The starting design was a 112-residue nanobody set against a mostly helical face of its target, the PIN domain nuclease of a toxin-antitoxin system from Alphaproteobacteria.

Target sequence: MSNKWVLDASALICLIRSEPGSDIVMQALPESCISAVNLAEVISKISDLDMDRTLIESVVATLDLDVIAFGAGDAHDTGLLREPSRQFGLSLGDRACLALTARLNATALTTDRAWANLNHIAQVKLLR

Starting nanobody: EVQLVESGGGLVQAGGSLRLSCVASGITLGGRINAWYRQPPGNERDWVATIGRRRTDYADSVKGRFTVSRDNAKNTLYLQMNSLEPEDTATYYCWDLGEMIWGQGTLVTVSS

Predicted structure:
Amino acid sequence: MSNKWVLDASALICLIRSEPGSDIVMQALPESCISAVNLAEVISKISDLDMDRTLIESVVATLDLDVIAFGAGDAHDTGLLREPSRQFGLSLGDRACLALTARLNATALTTDRAWANLNHIAQVKLLR
Amino acid sequence: EVQLVESGGGLVQAGGSLRLSCVASGITLGGRINAWYRQPPGNERDWVATIGRRRTDYADSVKGRFTVSRDNAKNTLYLQMNSLEPEDTATYYCWDLGEMIWGQGTLVTVSS
Repeated sequence: MSNKWVLDASALICLIRSEPGSDIVMQALPESCISAVNLAEVISKISDLDMDRTLIESVVATLDLDVIAFGAGDAHDTGLLREPSRQFGLSLGDRACLALTARLNATALTTDRAWANLNHIAQVKLLR
Repeated sequence: EVQLVESGGGLVQAGGSLRLSCVASGITLGGRINAWYRQPPGNERDWVATIGRRRTDYADSVKGRFTVSRDNAKNTLYLQMNSLEPEDTATYYCWDLGEMIWGQGTLVTVSS
């Protein structure tokens, strides 16, 4: 039930910053998860916004996220996505998100329009 | 233009209660991440509470005494402060994450 959607870093930032598409993420949130790798990426990015540690921790706590640990199996799947995604310039974090999405037979939520071309890897829904 | 305006501060005796308001204009607060901070005299700002759509979070120093809430019909964020202590004396600010803006603050003075 918690695995219909997988959030990439851009989707979570969209929610946190109330960007266009954030209502979609909010409605999806009870059935969503995120890789710990992508959560680390988000925390790194919001730490650049002159937010103190206690606020960052509080913001994350209020989202009540289903965070999926990144294990050795995830590492294998993520690494093996390099070849089928070579032309798309995906970060390690992007591949971690897509690998989790494929493993869960879920749909990835993202703001990155380039992901529309990745249906051979996983199902993707663009937030805007 | 986005604005946050705090009010409700004042002088109160220790053990008393006070309710702060933060009225927003130029944005709709529902579903956003907001916070209260405070700045004690001569000190740096301290985080007090965060409110998101479904959950709230509090600094340990105020847990059980302070409650943050939001009235979407009035576009207003509240901080209910109970069992006030002299250490709660500060200027209180509300904050919006999406716009990264503060209000001008409202002074709370808690006397012994």

Residues are numbered sequentially along each chain, without an antibody scheme. The nanobody's Ile33 (CDR1) and Leu97 (CDR3) shared a hydrophobic patch formed by target Ile16 and Val59. Framework residues Tyr37 and Trp47 lay along the target's Asp52 to Ser58 stretch, while Arg54 and Arg55 in CDR2 formed salt bridges with target Asp64. All structures and binding outcomes described here were computed, with no experiment behind them.

## Mutant 1: position 53

Changing Arg53 to Asn in CDR2 improved predicted binding. Both side chains rested against target Met26, but neighbouring Arg54 now reached target Leu29 and hydrogen-bonded to the backbone of target Asp64. The shorter residue may have let the loop settle closer. This mutant became the parent sequence.

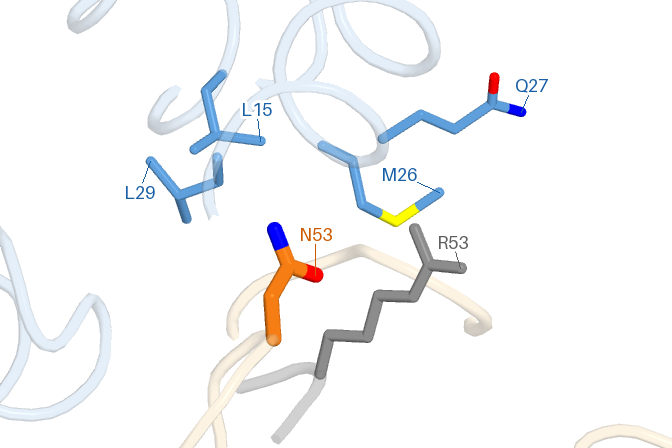
Arg53 (gray) to Asn (orange), with target Leu15, Met26, Gln27 and Leu29 in blue. Dashes in these pictures mark polar contacts in a single prediction; the description keeps to bonds found in a majority of the models.

## Mutant 2: positions 32 and 54

With Arg32 to Tyr and Arg54 to Leu, the nanobody was expected to be a much weaker binder. Tyr32 only grazed target Ser18, where arginine had fitted closely. Leu54 gave up the salt bridge to target Asp64 and found no lasting partner. Either loss could have mattered, and neither mutation was kept.

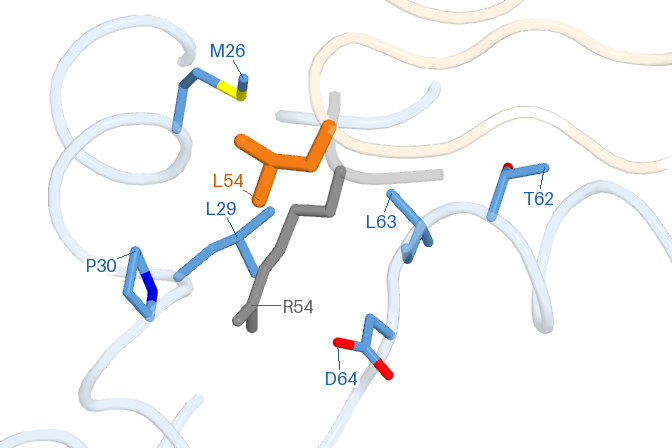
Arg54 to Leu, with target Leu29, Pro30, Leu63 and Asp64.

## Mutant 3: positions 55 and 98

Arg55 to Asn together with Gly98 to Phe made binding far less likely, by the model. Arg55 had engaged target Thr62 and Asp64, and Gly98 had sat just within reach of target Arg17. The mutant could not be placed reliably on the target, leaving no new contacts to interpret, and was discarded.

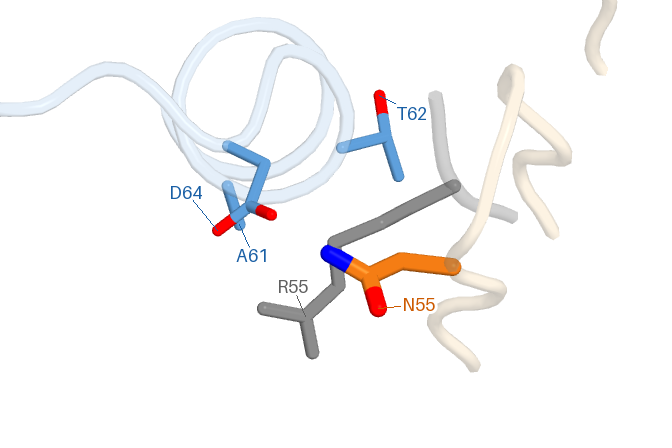
Arg55 to Asn, with target Ala61, Thr62 and Asp64.

## Mutant 4: positions 53 and 98

The predicted effect of Asn53 to Trp with Gly98 to Gln was negative. Trp53 extended beyond target Met26 to Leu15 and Leu63, and Gln98 hydrogen-bonded to target Ser18 and the Ile16 backbone. However, Ile33 lost touch with target Ile16, so the added bulk may have disturbed the existing fit. The parent sequence was retained.

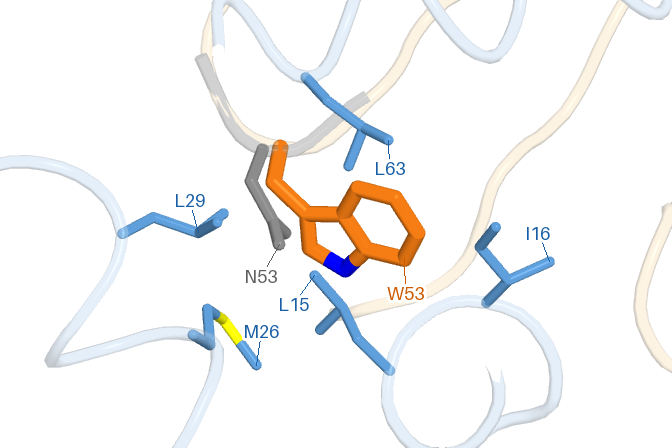
Asn53 to Trp, with target Leu15, Met26 and Leu63.

## Mutant 5: positions 54, 55 and 98

Combining Arg54 to Thr, Arg55 to His and Gly98 to Asp greatly reduced predicted binding. Thr54 disengaged, and His55 stayed beside target Thr62 and Asp64, but neither formed a salt bridge. Asp98 merely brushed target Ile16, Arg17 and Ser18. The cost of lost charge pairing could not be separated from that of replacing glycine, and all three were dropped.

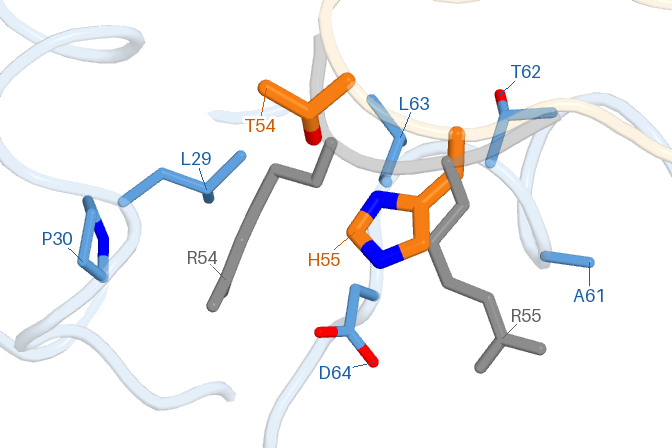
Arg55 to His and Arg54 to Thr, with target Leu29, Thr62 and Asp64.

## Mutant 6: position 97

Leu97 to Arg was predicted to impair binding severely. Leucine had nestled among target Ile16, Arg17, Met51 and Val59, whereas the mutant yielded no dependable complex. A positive charge was probably ill suited to a largely nonpolar site bordered by another arginine. Leucine stayed.

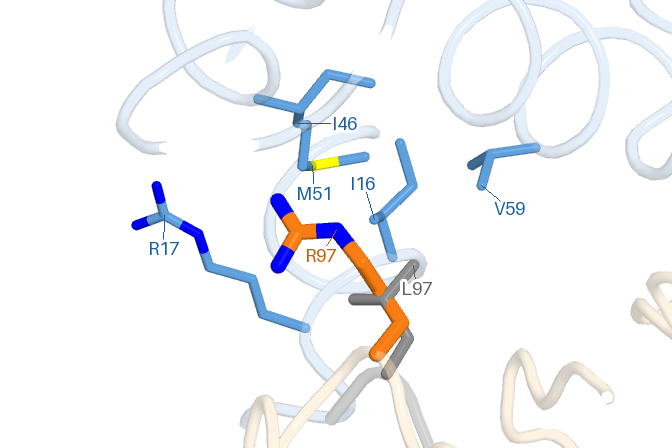
Leu97 to Arg, with target Ile16, Arg17, Met51 and Val59.

## Mutant 7: position 98

On its own, Gly98 to Asp had a strongly negative predicted effect. Where glycine had made only glancing contact, Asp98 formed a salt bridge and a backbone hydrogen bond with target Arg17. These apparently favourable contacts did not explain the result. The CDR3 loop may have depended on glycine's small size or backbone freedom, and the parent sequence stood.

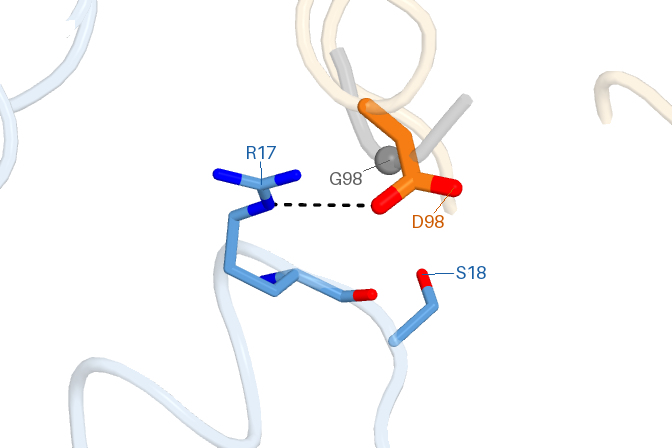
Gly98 to Asp, with target Arg17 and Ser18.

## Mutant 8: positions 54 and 56

After Arg54 to Asp and Thr56 to Ser, predicted binding was essentially unchanged. Ser56 remained at the fringe of target Thr62, while Asp54 surrendered arginine's contacts, including the salt bridge to target Asp64. Hydrogen bonds from Arg55 to target Thr62 and from Asp57 to target Ser58 also disappeared. Arg54 thus seemed less important than its contacts suggested. The mutations were not carried forward.

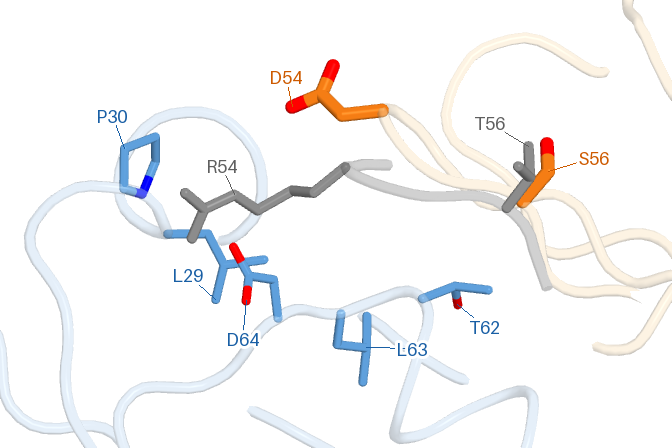
Arg54 to Asp and Thr56 to Ser, with target Leu29, Thr62 and Asp64.

## Mutant 9: positions 55 and 100

The mutant carrying Arg55 to Lys and Met100 to Leu was expected to be a stronger binder. Lysine preserved the salt bridge to target Asp64 and the backbone pairing with target Thr62. Leu100 kept methionine's contact with target Leu49 and also reached Arg17. Nearby, the Gly98 backbone hydrogen-bonded to target Arg17, and Trp95 met target Met51. A snugger CDR3 was a plausible cause, although neither mutation was tested alone. Both entered the parent sequence.

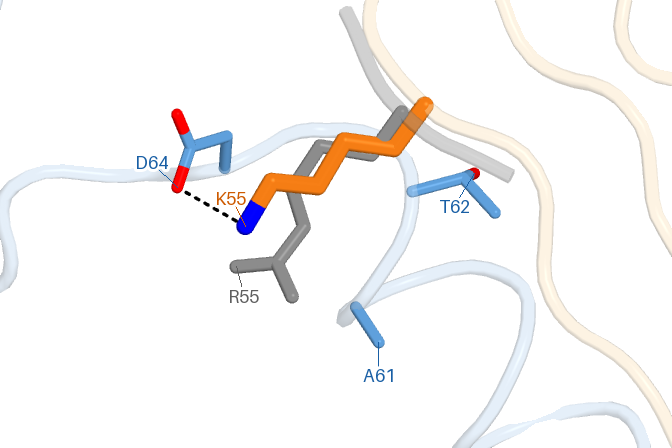
Arg55 to Lys, with target Ala61, Thr62 and Asp64.

## Mutant 10: position 31

Gly31 to Arg in CDR1 left predicted binding about the same. The arginine leaned against target Met26, which glycine had scarcely reached, but this extra contact apparently added little. It was not adopted.

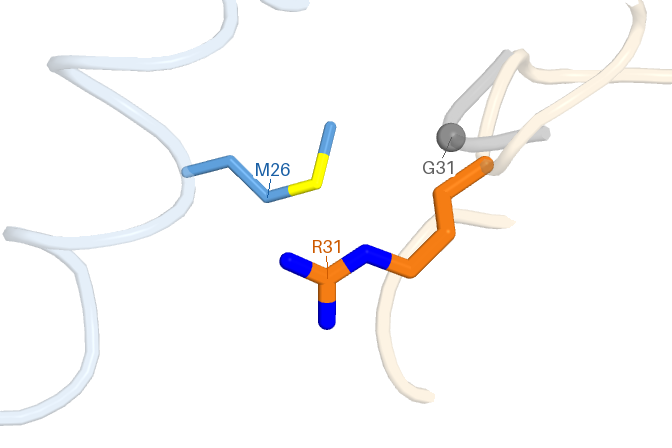
Gly31 to Arg, with target Met26.

## Mutant 11: positions 53, 57 and 95

Asn53 to Phe, Asp57 to Lys and Trp95 to Phe were together predicted to improve binding. Phe53 spanned target Leu15, Met26 and Leu63, a nonpolar cluster suited to an aromatic ring, where asparagine had met only Met26. Lys57 traded a hydrogen bond with target Ser58 for contact with Ala61 and Thr62. Phe95 held target Leu55 but released Met51.

Elsewhere, Thr50 settled against target Ser58 and Val59, and the Leu97 backbone hydrogen-bonded to target Arg17, while Arg54 lost contacts. Better hydrophobic coverage may have driven the gain, though no single mutation could be credited. This became the parent sequence.

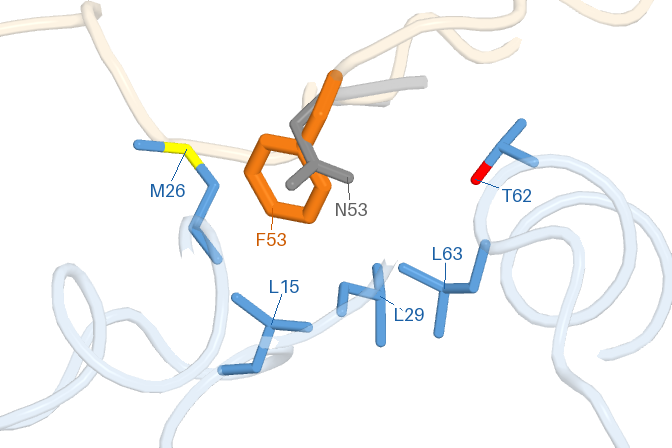
Asn53 to Phe, with target Leu15, Met26 and Leu63.

## Mutant 12: positions 32, 52 and 97

A mutant with Arg32 to Val, Gly52 to Tyr and Leu97 to Ile was far less likely to bind, by the model. Arg32 had contacted target Ser18, Gly52 had lain near target Thr62, and Leu97 had covered target Met51, Leu55 and Val59. No trustworthy bound arrangement emerged to show which change mattered, and the set was abandoned.

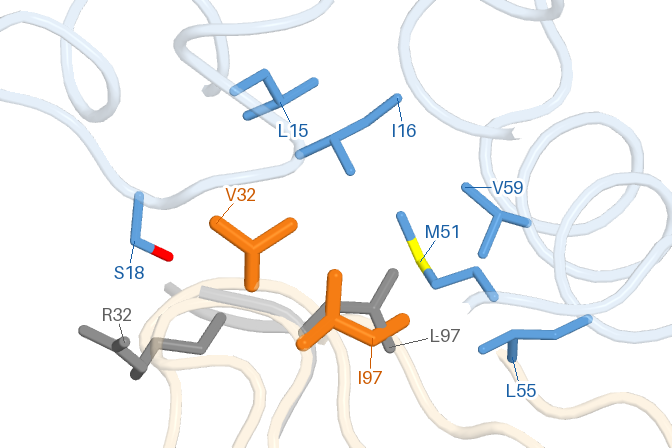
Leu97 to Ile and Arg32 to Val, with target Ser18, Met51, Leu55 and Val59.

## Mutant 13: positions 33 and 97

Ile33 to Arg with Leu97 to Glu sharply reduced predicted binding. Arg33 left target Ile16 and hydrogen-bonded to Thr62 and the Val59 backbone. Of leucine's partners, Glu97 kept only target Val59. The framework contacts shifted too, with Tyr37 losing its hydrogen bond to target Asp52. Placing charges over the hydrophobic centre probably unsettled the wider interface. Neither mutation was retained.

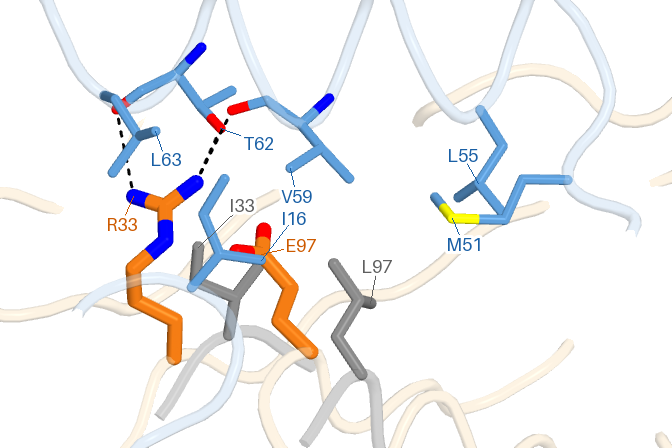
Ile33 to Arg and Leu97 to Glu, with target Ile16, Met51, Val59 and Thr62.

## Mutant 14: position 32

Arg32 to Tyr alone was predicted to impair binding greatly. Tyrosine contacted target Ser18 as arginine had, and Gly31 and Arg54 gained hydrogen bonds. Leu97, however, lost its hold on target Arg17 and Leu55, and Thr50 parted from target Val59. The harm may therefore have been indirect, and arginine remained.

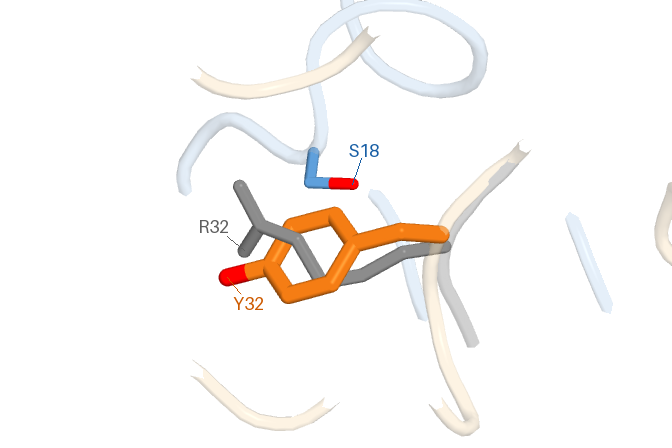
Arg32 to Tyr, with target Ser18.

## Mutant 15: position 50

Mutating Thr50 to His was expected to give a much weaker binder. Histidine still hydrogen-bonded to target Ser58, added a bond to Thr62 and reached Leu55. Yet Lys57 lost target Ala61, Lys55 fitted less closely against target Asp64, and Leu97 lost its backbone bond to target Arg17. The ring was perhaps too bulky to sit against this helix. Threonine was kept.

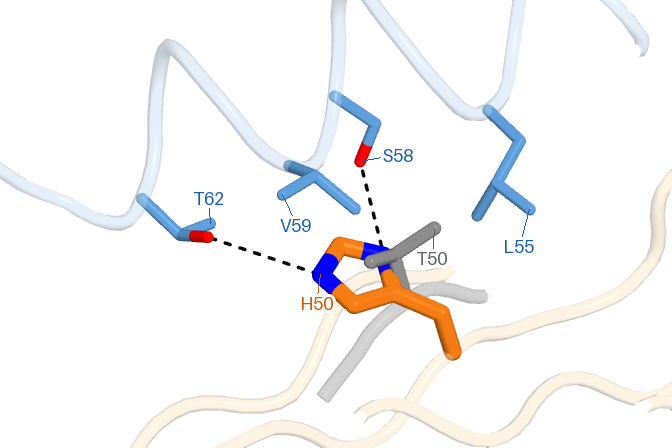
Thr50 to His, with target Leu55, Ser58, Val59 and Thr62.

## Mutant 16: position 98

With Gly98 to Ser, predicted binding was reduced. Serine preserved the backbone hydrogen bond to target Arg17 and added close contact with it, but adjacent Leu97 lost its own bond to that residue. Even a small side chain seemed to disturb the loop, and the parent sequence stood.

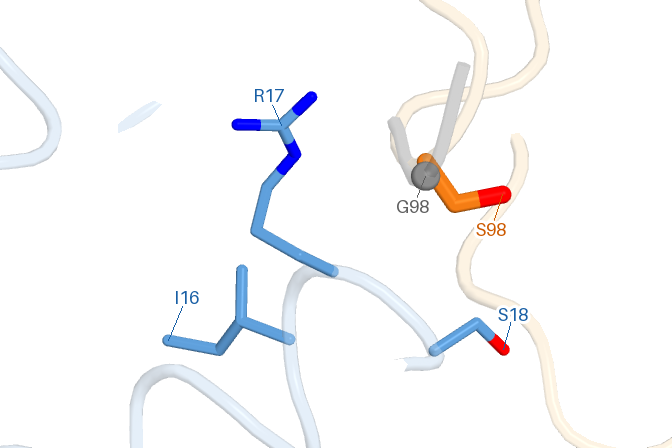
Gly98 to Ser, with target Ile16, Arg17 and Ser18.

## Mutant 17: positions 53, 57 and 99

Phe53 to Trp, Lys57 to Asp and Glu99 to Asp had a negative predicted effect. Trp53 kept target Met26 but lost Leu15 and Leu63. Asp57 returned to target Ser58 at the expense of Ala61 and Thr62, and position 99 stayed clear of the target. Thinner coverage of the nonpolar cluster may have contributed. The mutant was set aside.

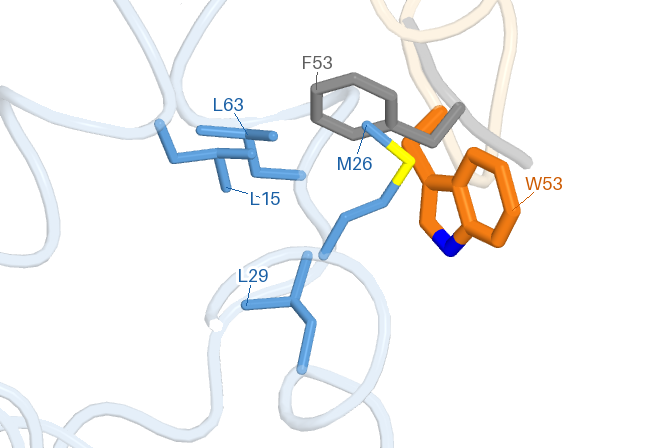
Phe53 to Trp, with target Leu15, Met26 and Leu63.

## Mutant 18: positions 52 and 57

Pairing Gly52 to Tyr with Lys57 to Tyr made the nanobody much less likely to bind, by the model. Tyr57 retained lysine's partners, target Ala61 and Thr62. Tyr52 reached target Leu15 and Leu63, but Phe53 lost that Leu15 contact and Thr50 loosened from target Ser58 and Val59. The adjacent rings may have competed for one patch. Neither tyrosine was adopted.

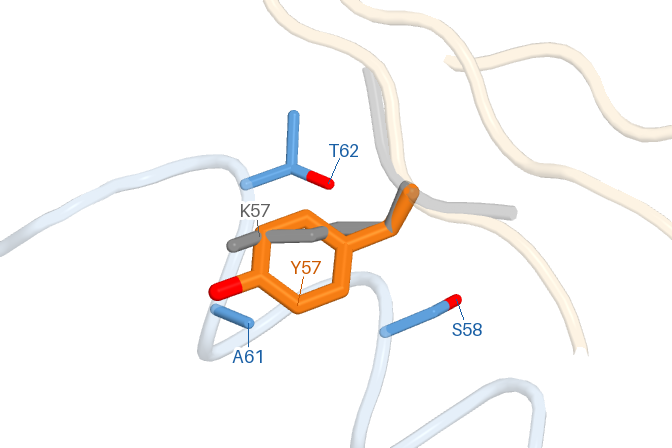
Lys57 to Tyr, with target Ser58, Ala61 and Thr62.

## Mutant 19: position 50

Thr50 to Phe greatly reduced predicted binding. The ring covered threonine's partners and also target Leu55, but could not hydrogen-bond to target Ser58. Trp47 lost contact with that serine, and Lys57 with target Ala61 and Thr62. Since histidine had kept the hydrogen bond and also fared badly, excess size was the likelier shared cause. The parent sequence was retained.

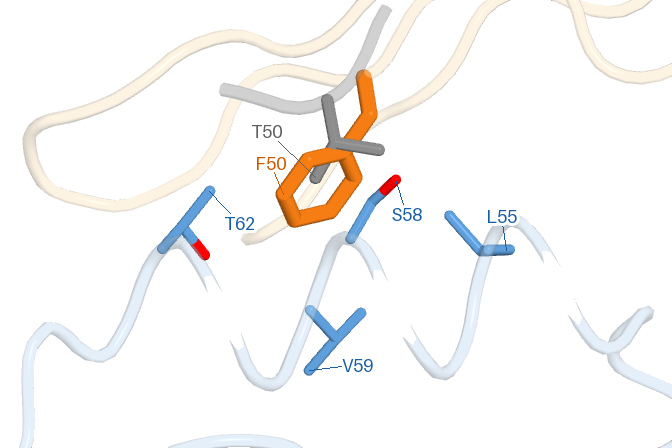
Thr50 to Phe, with target Leu55, Ser58, Val59 and Thr62.

## What the predictions favoured

Mutant 11 was the best design overall, with a confidently modelled interface, and was expected to be a far stronger binder than the starting nanobody. Its net changes were Arg53 to Phe, Arg55 to Lys, Asp57 to Lys, Trp95 to Phe and Met100 to Leu.

Final sequence: EVQLVESGGGLVQAGGSLRLSCVASGITLGGRINAWYRQPPGNERDWVATIGFRKTKYADSVKGRFTVSRDNAKNTLYLQMNSLEPEDTATYYCFDLGELIWGQGTLVTVSS

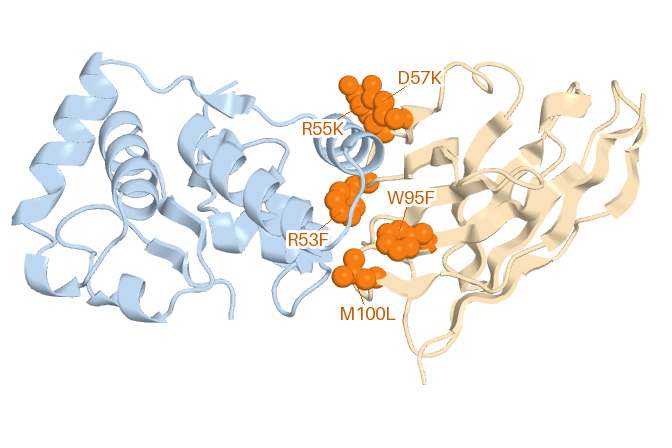
The final complex, with the target in pale blue, the nanobody in pale orange and side chains that differ from the start as orange spheres.

The predictions favoured a hydrophobic centre, with Ile33 over target Ile16 and Val59, and Leu97 over target Met51, Leu55 and Val59. The best design extended it with Phe53 on the target's Leu15, Met26 and Leu63 cluster, Phe95 on target Leu55, and Leu100 against target Arg17 and Leu49, although these arrived only in combinations.

Around that centre, they favoured a small hydrogen-bonding threonine at 50 facing target Ser58, lysine at 55 opposite target Asp64, lysine at 57 along target Ala61 and Thr62, and arginine at 32 beside target Ser18. The backbones of Leu97 and Gly98 held target Arg17. The framework aromatics Tyr37 and Trp47 also took part but were never varied, while positions 31 and 54 appeared more tolerant.

The changes to avoid, by the model, were charge in the hydrophobic centre, especially at 97, rings at 50, tyrosine at 32, and replacement of glycine at 98 or, less certainly, at 52. New contacts often came with weaker predicted binding when existing ones were lost in exchange.